# Mutating a minibinder against a Klebsiella antirestriction protein

The target was an antirestriction protein from Klebsiella.

Target sequence: MKVKKIPQRQRMSFLPSLFGGYFLTGESFVFGFMDKYAKDYTGGHYEFMKAENGAMYLKPDNGYYLSLPNYFNEVISADFCGIIATSYALNWLIHKAHIKGNDQLFNLLLDRNQKLNDYIGTFKDKDYDLVKFAIN

Starting binder: SREEFVERIREVFKKWDLEKRAEVFIDGDEIVIRMERIKDLKPLNDLNDVIQDIFEANLKVRVELLDPYR

Co-folded model of the target and the binder:
């Protein structure tokens, strides 16, 4: 499945499309996730990625060694770092939207999370196992 | 109205002492938020609550980050 980088002129609409009205919080969560769990991460430029099925994620400018609380400890590509971080952000926001009773936001985030999971489902066995372990 | 949403956003900025780091105004049919990047989730959650209400009212928001790489 092909994935494309969102051009500069479309970056302002990408984050609301991914995270709804909570897009500033969603973006901050992804950055905080990488700050906390990626070894030697010091920030940097992110690309915004969209797969053919509509899955969307933020992509850091490098791969990193991720050390997660579920004992995932691997060197992971920039694309997979972004997919993992975005998955955690979506799941956290889904929980917040559910608690607040915000059905419109909740349904948007569920749809975006499902598309990301469907995209992960197209990965080859090794990559699928790595990413599913990281997001479990 | 757009003006009411703008005032709600200004109240969030006052609550979190962000008035020197952020501004909000109407530009045509958009509500524009011009701000430094904020890492603290608590002020962002309050801001995003208003933005979500704006979206549910079918109004437009544009956010301009003063530091787009951070």
């Amino acid at each position: 499945m092909k994935v494309k980088k969102i051009p500069q002129r479309q970056r302002m609409s990408f984050l609301p499309s991914l995270f709804g009205g909570y897009f500033l919080t969603g973006e901050s969560f992804v950055f905080g996730f990488m700050d906390k769990y990626a070894k030697d991460y010091t920030g940097g430029h992110y690309e915004f990625m969209k797969a053919e099925n509509g899955a969307m994620y933020l992509k850091p400018d490098n791969g990193y060694y991720l050390s997660l609380p579920n004992y995932f400890n691997e060197v992971i590509s920039a694309d997979f770092c972004g997919i993992i971080a975005t998955s955690y952000a979506l799941n956290w926001l889904i929980h917040k939207a559910h608690i607040k009773g915000n059905d419109q936001l909740f349904n948007l985030l569920l749809d975006r999370n499902q598309k990301l999971n469907d995209y992960i489902g197209t990965f080859k066995d090794k990559d699928y196992d790595l990413v599913k372990f990281a997001i479990n | 109205s757009r003006e009411e949403f703008v005032e709600r956003i200004r109240e969030v900025f006052k609550k979190w002492d962000l008035e020197k780091r952020a501004e909000v105004f109407i530009d045509g049919d958009e509500i524009v938020i011009r701000m430094e990047r904020i890492k603290d989730l608590k002020p962002l959650n309050d801001l995003n609550d208003v933005i979500q209400d704006i979206f549910e009212a079918n109004l437009k928001v544009r956010v301009e980050l003063l530091d787009p790489y951070r």

All structures here, and the binding outcomes drawn from them, were computed rather than measured.

## 1. Ile38Val and Glu56Ala

In a binder loop, Ile38 grazed the target's Ser28, while Glu56, in the binder's second helix, rested against the target's Gln104. The mutant was predicted to bind worse than the starting design and was dropped. It could not be placed reliably on the target. Both mutations shortened a side chain and may have removed support, but neither could be blamed individually.

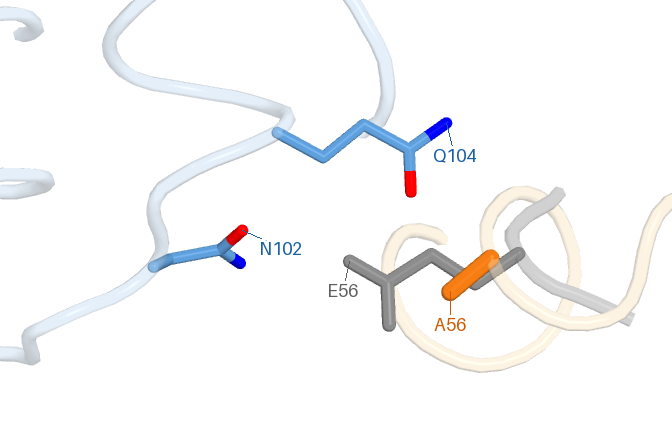
Glu56Ala near the target's Asn102 and Gln104, with the old side chain gray, the new one orange and target residues blue. Here and below, any dashes link polar atoms that lie close in one sampled model; the text follows the consensus of the predictions, so the two can differ.

## 2. Leu44Glu

Leu44, in the second helix, lay against the target's Leu24 and Thr25. The prediction indicated a large affinity gain, and this mutant became the best design so far.

Glu44 itself only brushed the target's Lys96, but its neighbors shifted. The backbones of binder Asp40 and Leu41 gained hydrogen bonds to the target's Ser28 and Thr25, respectively, and Leu41 traded the target's Trp92 for Leu24. The benefit probably came from this reseating more than from any need for a negative charge.

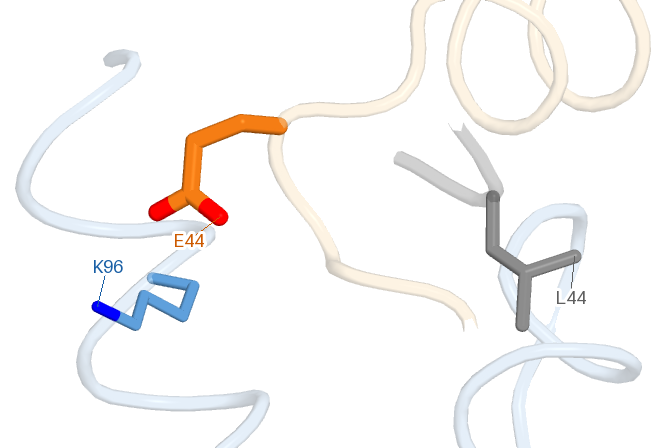
Leu44Glu near the target's Lys96, with the old binder laid onto the new pose.

## 3. Met35Gln and Lys39Tyr

Met35, in the binder's second strand, skimmed the target's Leu24, and the loop residue Lys39 lightly touched the target's Ser28 and Asp35. Modelled in complex, the mutant seemed a far weaker binder than the best design so far and was discarded.

Gln35 kept the faint contact, and Tyr39 settled against the target's Phe31, Gly32 and Asp35. However, binder Arg37 lost its salt bridge to the target's Glu27, and binder Asp49 its hydrogen bond to the target's Tyr22. The added aromatic contact apparently did not repay these losses.

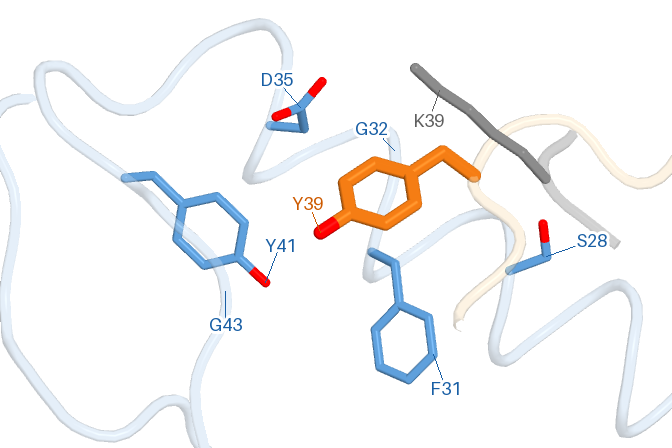
Lys39Tyr with the target's Ser28, Phe31, Gly32 and Asp35.

## 4. Arg37Trp and Asp40Glu

In the same loop, Arg37 formed a salt bridge with the target's Glu27, and the backbone of Asp40 hydrogen-bonded to the target's Ser28. The mutant was expected to lose much of its affinity and was not kept.

Trp37 hardly reached the target's Ser28, Glu40 made no lasting contact, and binder Leu41 lost its hold on the target's Thr25 and Ser28. Tryptophan cannot replace a charge pair, although either mutation could have loosened the loop.

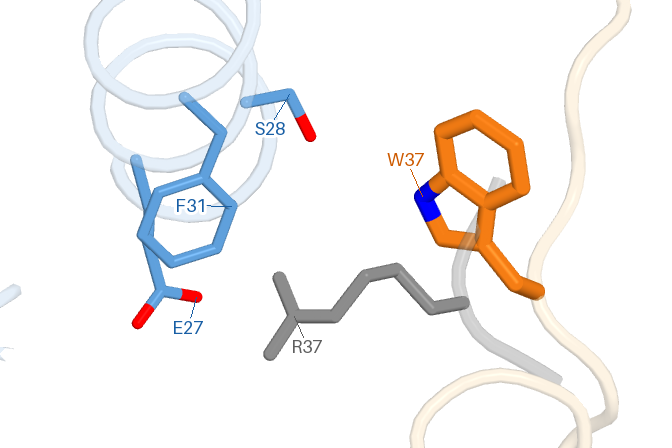
Arg37Trp with the target's Glu27, Ser28 and Phe31.

## 5. Asn48Ser and Arg62Lys

Asn48, in the second helix, leaned on the target's Tyr22 and hydrogen-bonded to its Thr25. Arg62, in the third strand, met the target's Met12. In predicted binding, this pair was a large step backward, so mutant 2 remained the best design so far.

Both replacements preserved those contacts, which left the drop without a local explanation. Elsewhere, binder Asp40 and Leu41 lost backbone hydrogen bonds, and binder Phe55 left the target's Phe23.

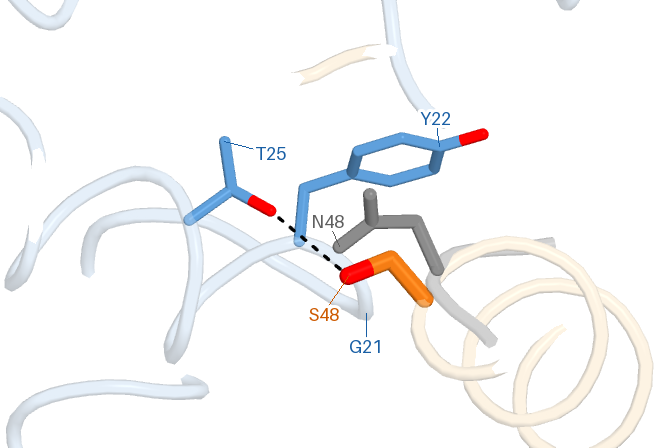
Asn48Ser with the target's Gly21, Tyr22 and Thr25.

## 6. Asn48Ser and Leu65Gln

The mutation at Asn48, beside the target's Tyr22 and Thr25, was now paired with one at Leu65, a third-strand residue that grazed the target's Leu24 and Glu27. This mutant was predicted to bind better, and both mutations were carried forward.

Ser48 retained asparagine's contacts, while Gln65 hydrogen-bonded to the target's Arg11, something a leucine side chain cannot do. Binder Arg37 and Glu44 also gained hydrogen bonds to the target's Ser28, and Leu41 returned to the target's Trp92. The contrast with mutant 5 suggested that the accompanying mutation mattered, though serine was never tested alone.

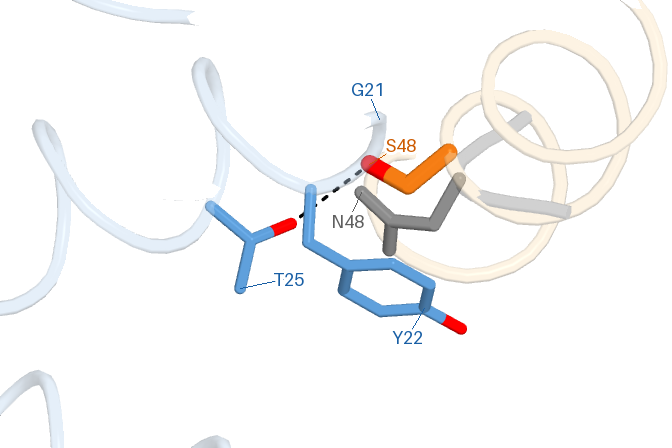
Asn48Ser beside the target's Gly21, Tyr22 and Thr25.

## 7. Met35Phe and Gln52Tyr

Met35 had only a faint contact with the target's Leu24. Gln52, in the second helix, hydrogen-bonded to the backbone of the target's Gly21 and touched its Leu105. The model signalled a large affinity loss, and the pair was rejected.

No dependable bound structure emerged. Tyrosine may have been too bulky to reproduce glutamine's hydrogen bond, or phenylalanine may have crowded the binder's own fold.

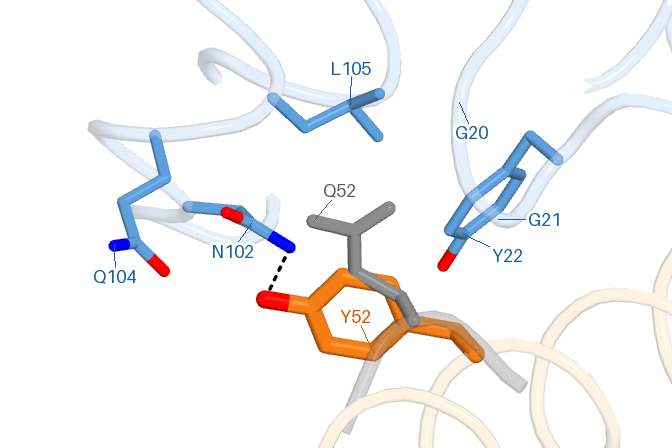
Gln52Tyr with the target's Gly21, Tyr22 and Leu105.

## 8. Asp49Thr

Asp49, in the second helix, hydrogen-bonded to the target's Tyr22 and formed a salt bridge with its Lys100. The modelled mutant appeared to be a much weaker binder and was set aside.

Its position on the target was uncertain. This single mutation implicated position 49 directly: a carboxylate can engage both a hydroxyl and a positive charge, and neutral threonine probably could not do both jobs.

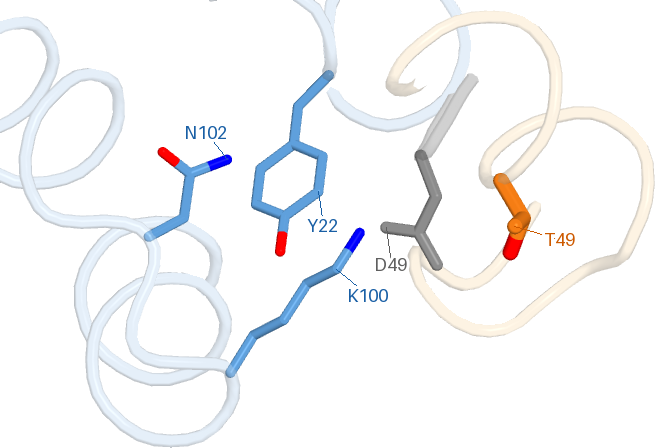
Asp49Thr with the target's Tyr22, Lys100 and Asn102.

## 9. Leu47Arg

Leu47, also in the second helix, just reached the target's Leu24. The mutant was predicted to lose affinity sharply, leaving mutant 6 the best design so far.

Again there was no trustworthy complex. So faint a contact hardly explained the loss, but a long, charged side chain may have been hard to accommodate between the binder's core and a hydrophobic target residue.

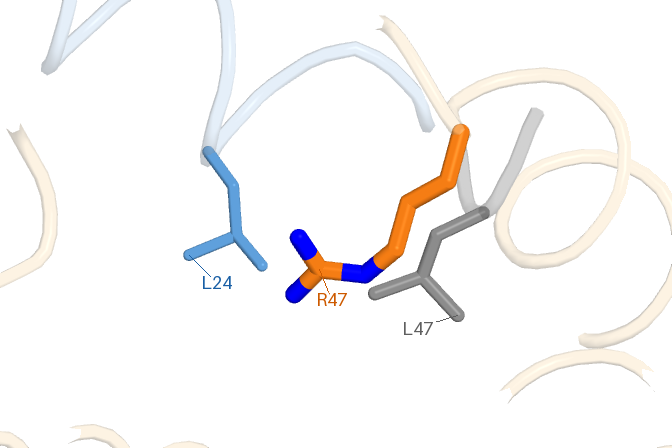
Leu47Arg beside the target's Leu24.

## 10. Arg37Ile

From its loop, Arg37 formed a salt bridge with the target's Glu27, hydrogen-bonded to Ser28 and lay against Phe31, though it also approached the target's like-charged Arg11. For predicted binding, the mutation was a step back, and arginine stayed.

Ile37 had no persistent target contact. In this design, arginine's reach and polar bonds apparently outweighed any repulsion from the target's Arg11.

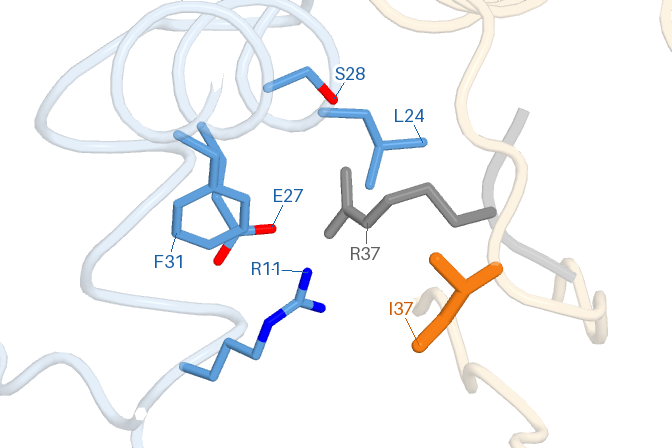
Arg37Ile with the target's Arg11, Glu27, Ser28 and Phe31.

## 11. Glu44Ile and Glu56Lys

In the second helix, Glu44 hydrogen-bonded to the target's Ser28, and Glu56 rested on the target's Gln104. This mutant was predicted to bind worse and was not carried forward.

Ile44 nestled against the target's Leu24 and Thr25, but Lys56 only skimmed Gln104, and binder Leu41 left the target's Trp92. Reversing a charge near the target's Lys100 may have hurt, as may isoleucine's branched shape, which suits helices less well.

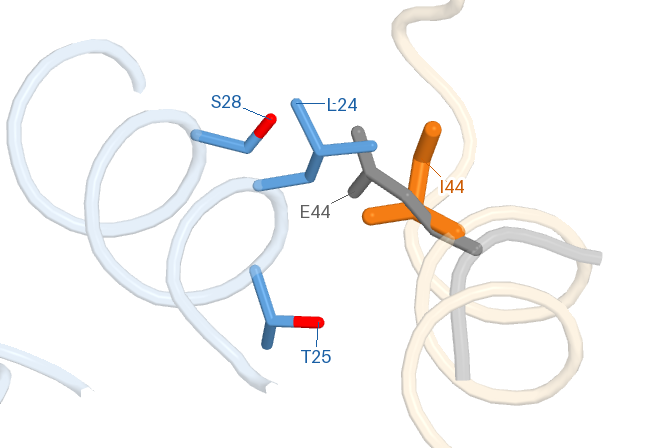
Glu44Ile with the target's Leu24, Thr25 and Ser28.

## 12. Phe55Met

Phe55, in the second helix, covered the target's Pro16, Gly20, Gly21 and Phe23. The prediction pointed to little change in affinity, and phenylalanine was retained.

Met55 touched only the two glycines, while binder Leu41 gained contact with the target's Thr25 and binder Gln52 with its Tyr22. Glycines leave the backbone exposed, and a flexible hydrophobic side chain seemed able to cover it adequately.

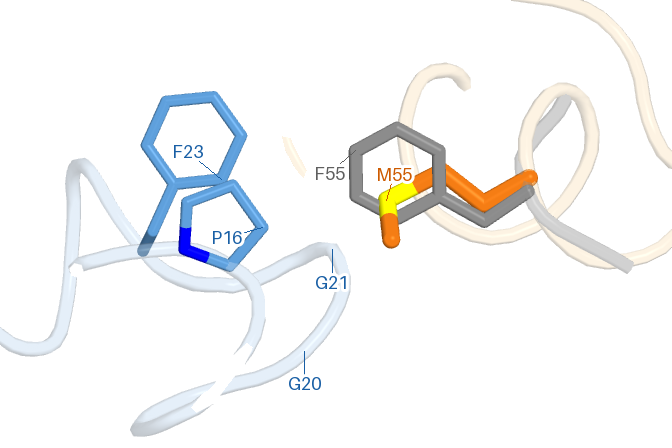
Phe55Met with the target's Pro16, Gly20, Gly21 and Phe23.

## 13. Glu44Leu and Arg70Gln

Glu44, hydrogen-bonded to the target's Ser28, reverted to leucine, while the mutation at the binder's last residue replaced Arg70, which had no lasting target contact. In the modelled complex, the mutant looked like a stronger binder and became the best design so far.

Leu44 lay against the target's Leu24 and Thr25, with a backbone hydrogen bond to the latter. Binder Lys39 gained a backbone hydrogen bond to the target's Ser28, and binder Leu41 reached its Phe29. Gln70 stayed clear of the target, though removing a charge could have acted indirectly. Since replacing Leu44 had helped in mutant 2, the preference here probably depended on the surrounding sequence.

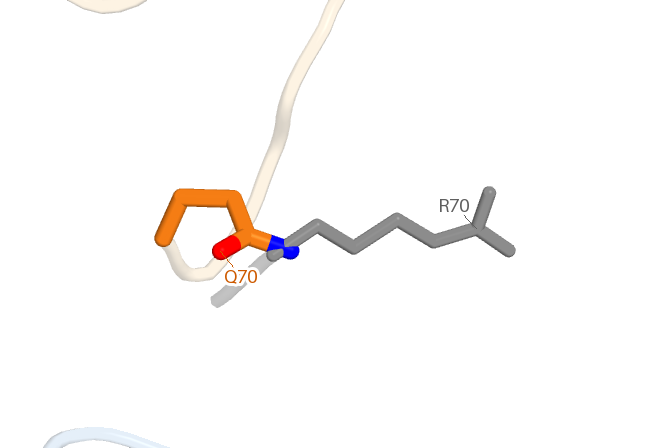
Arg70Gln, with no target residue close enough to be drawn.

## 14. Ser48Asp and Tyr69Pro

Ser48 touched the target's Tyr22 and hydrogen-bonded to its Thr25, while Tyr69, in the binder's tail, lay on the target's Phe31. The mutant was expected to shed a great deal of affinity and was dropped.

Asp48 kept serine's contacts and added a salt bridge to the target's Lys96. Pro69 lost the target's Phe31, however, and binder Lys39, Leu41 and Asn45 each lost a contact. Removing the aromatic ring or burying a charge could have cost more than the salt bridge supplied.

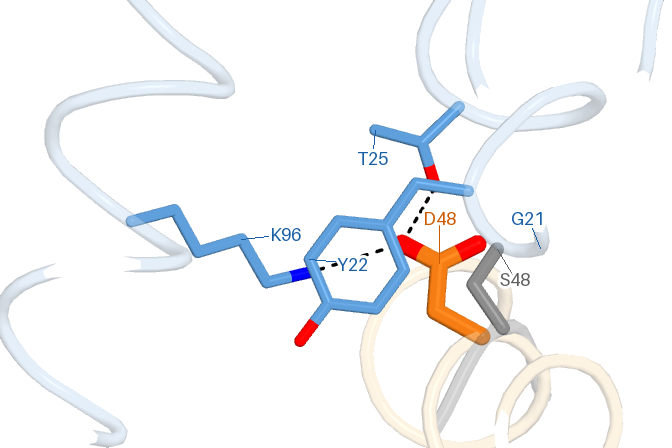
Ser48Asp with the target's Gly21, Tyr22, Thr25 and Lys96.

## 15. Phe55Tyr

Phe55 still spanned the target's Pro16, Gly20, Gly21 and Phe23. In predicted binding, tyrosine was neither a gain nor a loss, so the best design so far stood.

Tyr55 made the same contacts, and its hydroxyl found no hydrogen-bond partner on the target. As with methionine, nonpolar coverage seemed to matter more than the exact side chain.

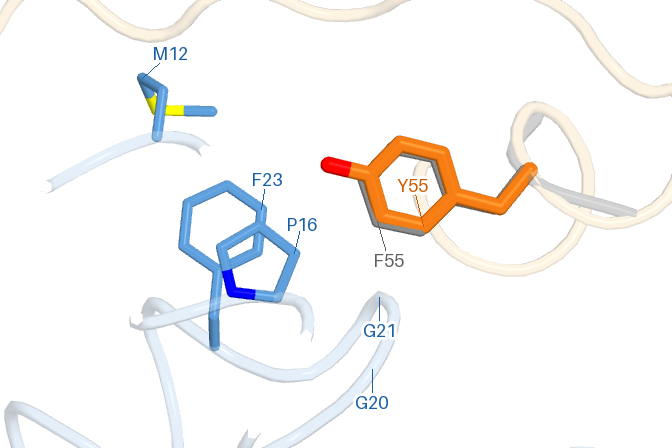
Phe55Tyr with the target's Pro16, Gly20, Gly21 and Phe23.

## 16. Arg37Ile and Val63His

Arg37 paired with the target's Glu27 near its Arg11, and Val63, in the third strand, sat against the target's Phe23 and Leu24. The mutant was predicted to bind about as well as the best design so far and was not adopted.

Ile37 again made no lasting contact, whereas His63 kept valine's contacts and hydrogen-bonded to the target's Arg11. That bond may have offset the lost salt bridge, although the background had also changed since mutant 10.

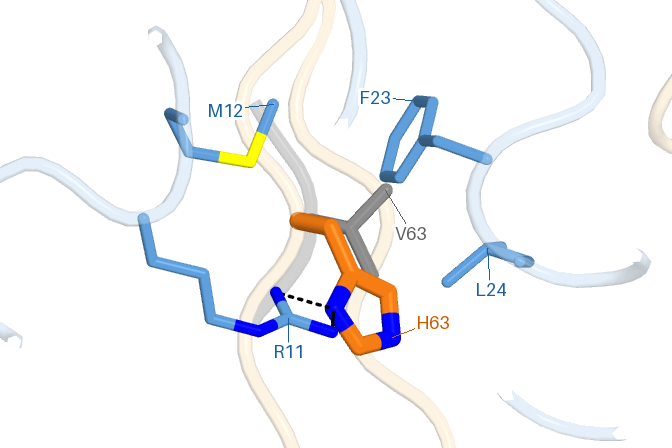
Val63His with the target's Arg11, Met12, Phe23 and Leu24.

## The best design and what the target wanted

Mutant 13 was the best overall, with a confidently modelled interface and far better predicted binding than the start. Its net mutations were Asn48Ser, Leu65Gln and Arg70Gln.

Final binder: SREEFVERIREVFKKWDLEKRAEVFIDGDEIVIRMERIKDLKPLNDLSDVIQDIFEANLKVRVEQLDPYQ

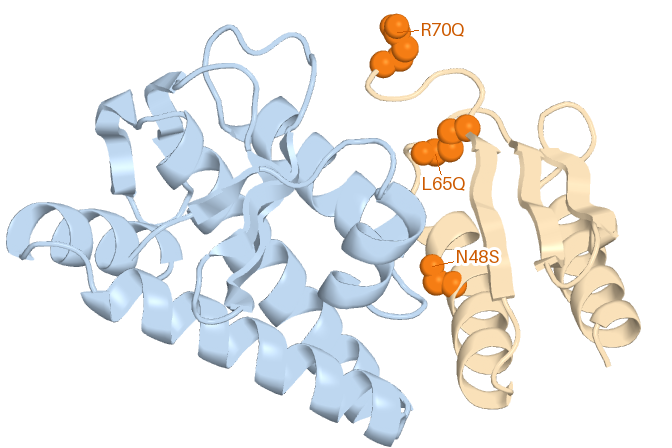
The final complex, with the target pale blue, the binder pale orange and side chains that differ from the start as orange spheres.

The predictions favored a binder whose second helix covered the target from Gly20 to Thr25. Its polar contacts came from Asp49, facing the target's Tyr22 and Lys100, from Gln52 at the target's Gly21 backbone, and from a small, neutral hydrogen-bonding residue at 48. Nonpolar coverage came from Leu41, Leu44 and position 55, where phenylalanine, tyrosine and methionine served similarly. Position 44 also accepted glutamate, depending on context.

Around that helix, the predictions favored binder Arg37 opposite the target's Glu27, and the best design also placed Gln65 by the target's Arg11 and Tyr69 on its Phe31. They argued against threonine at binder position 49 and arginine at 47. With less certainty, because the mutations came in pairs, they also disfavored aromatic replacements at 35, 37, 39 and 52, replacing Glu56, and introducing Lys62, Asp48 or Pro69.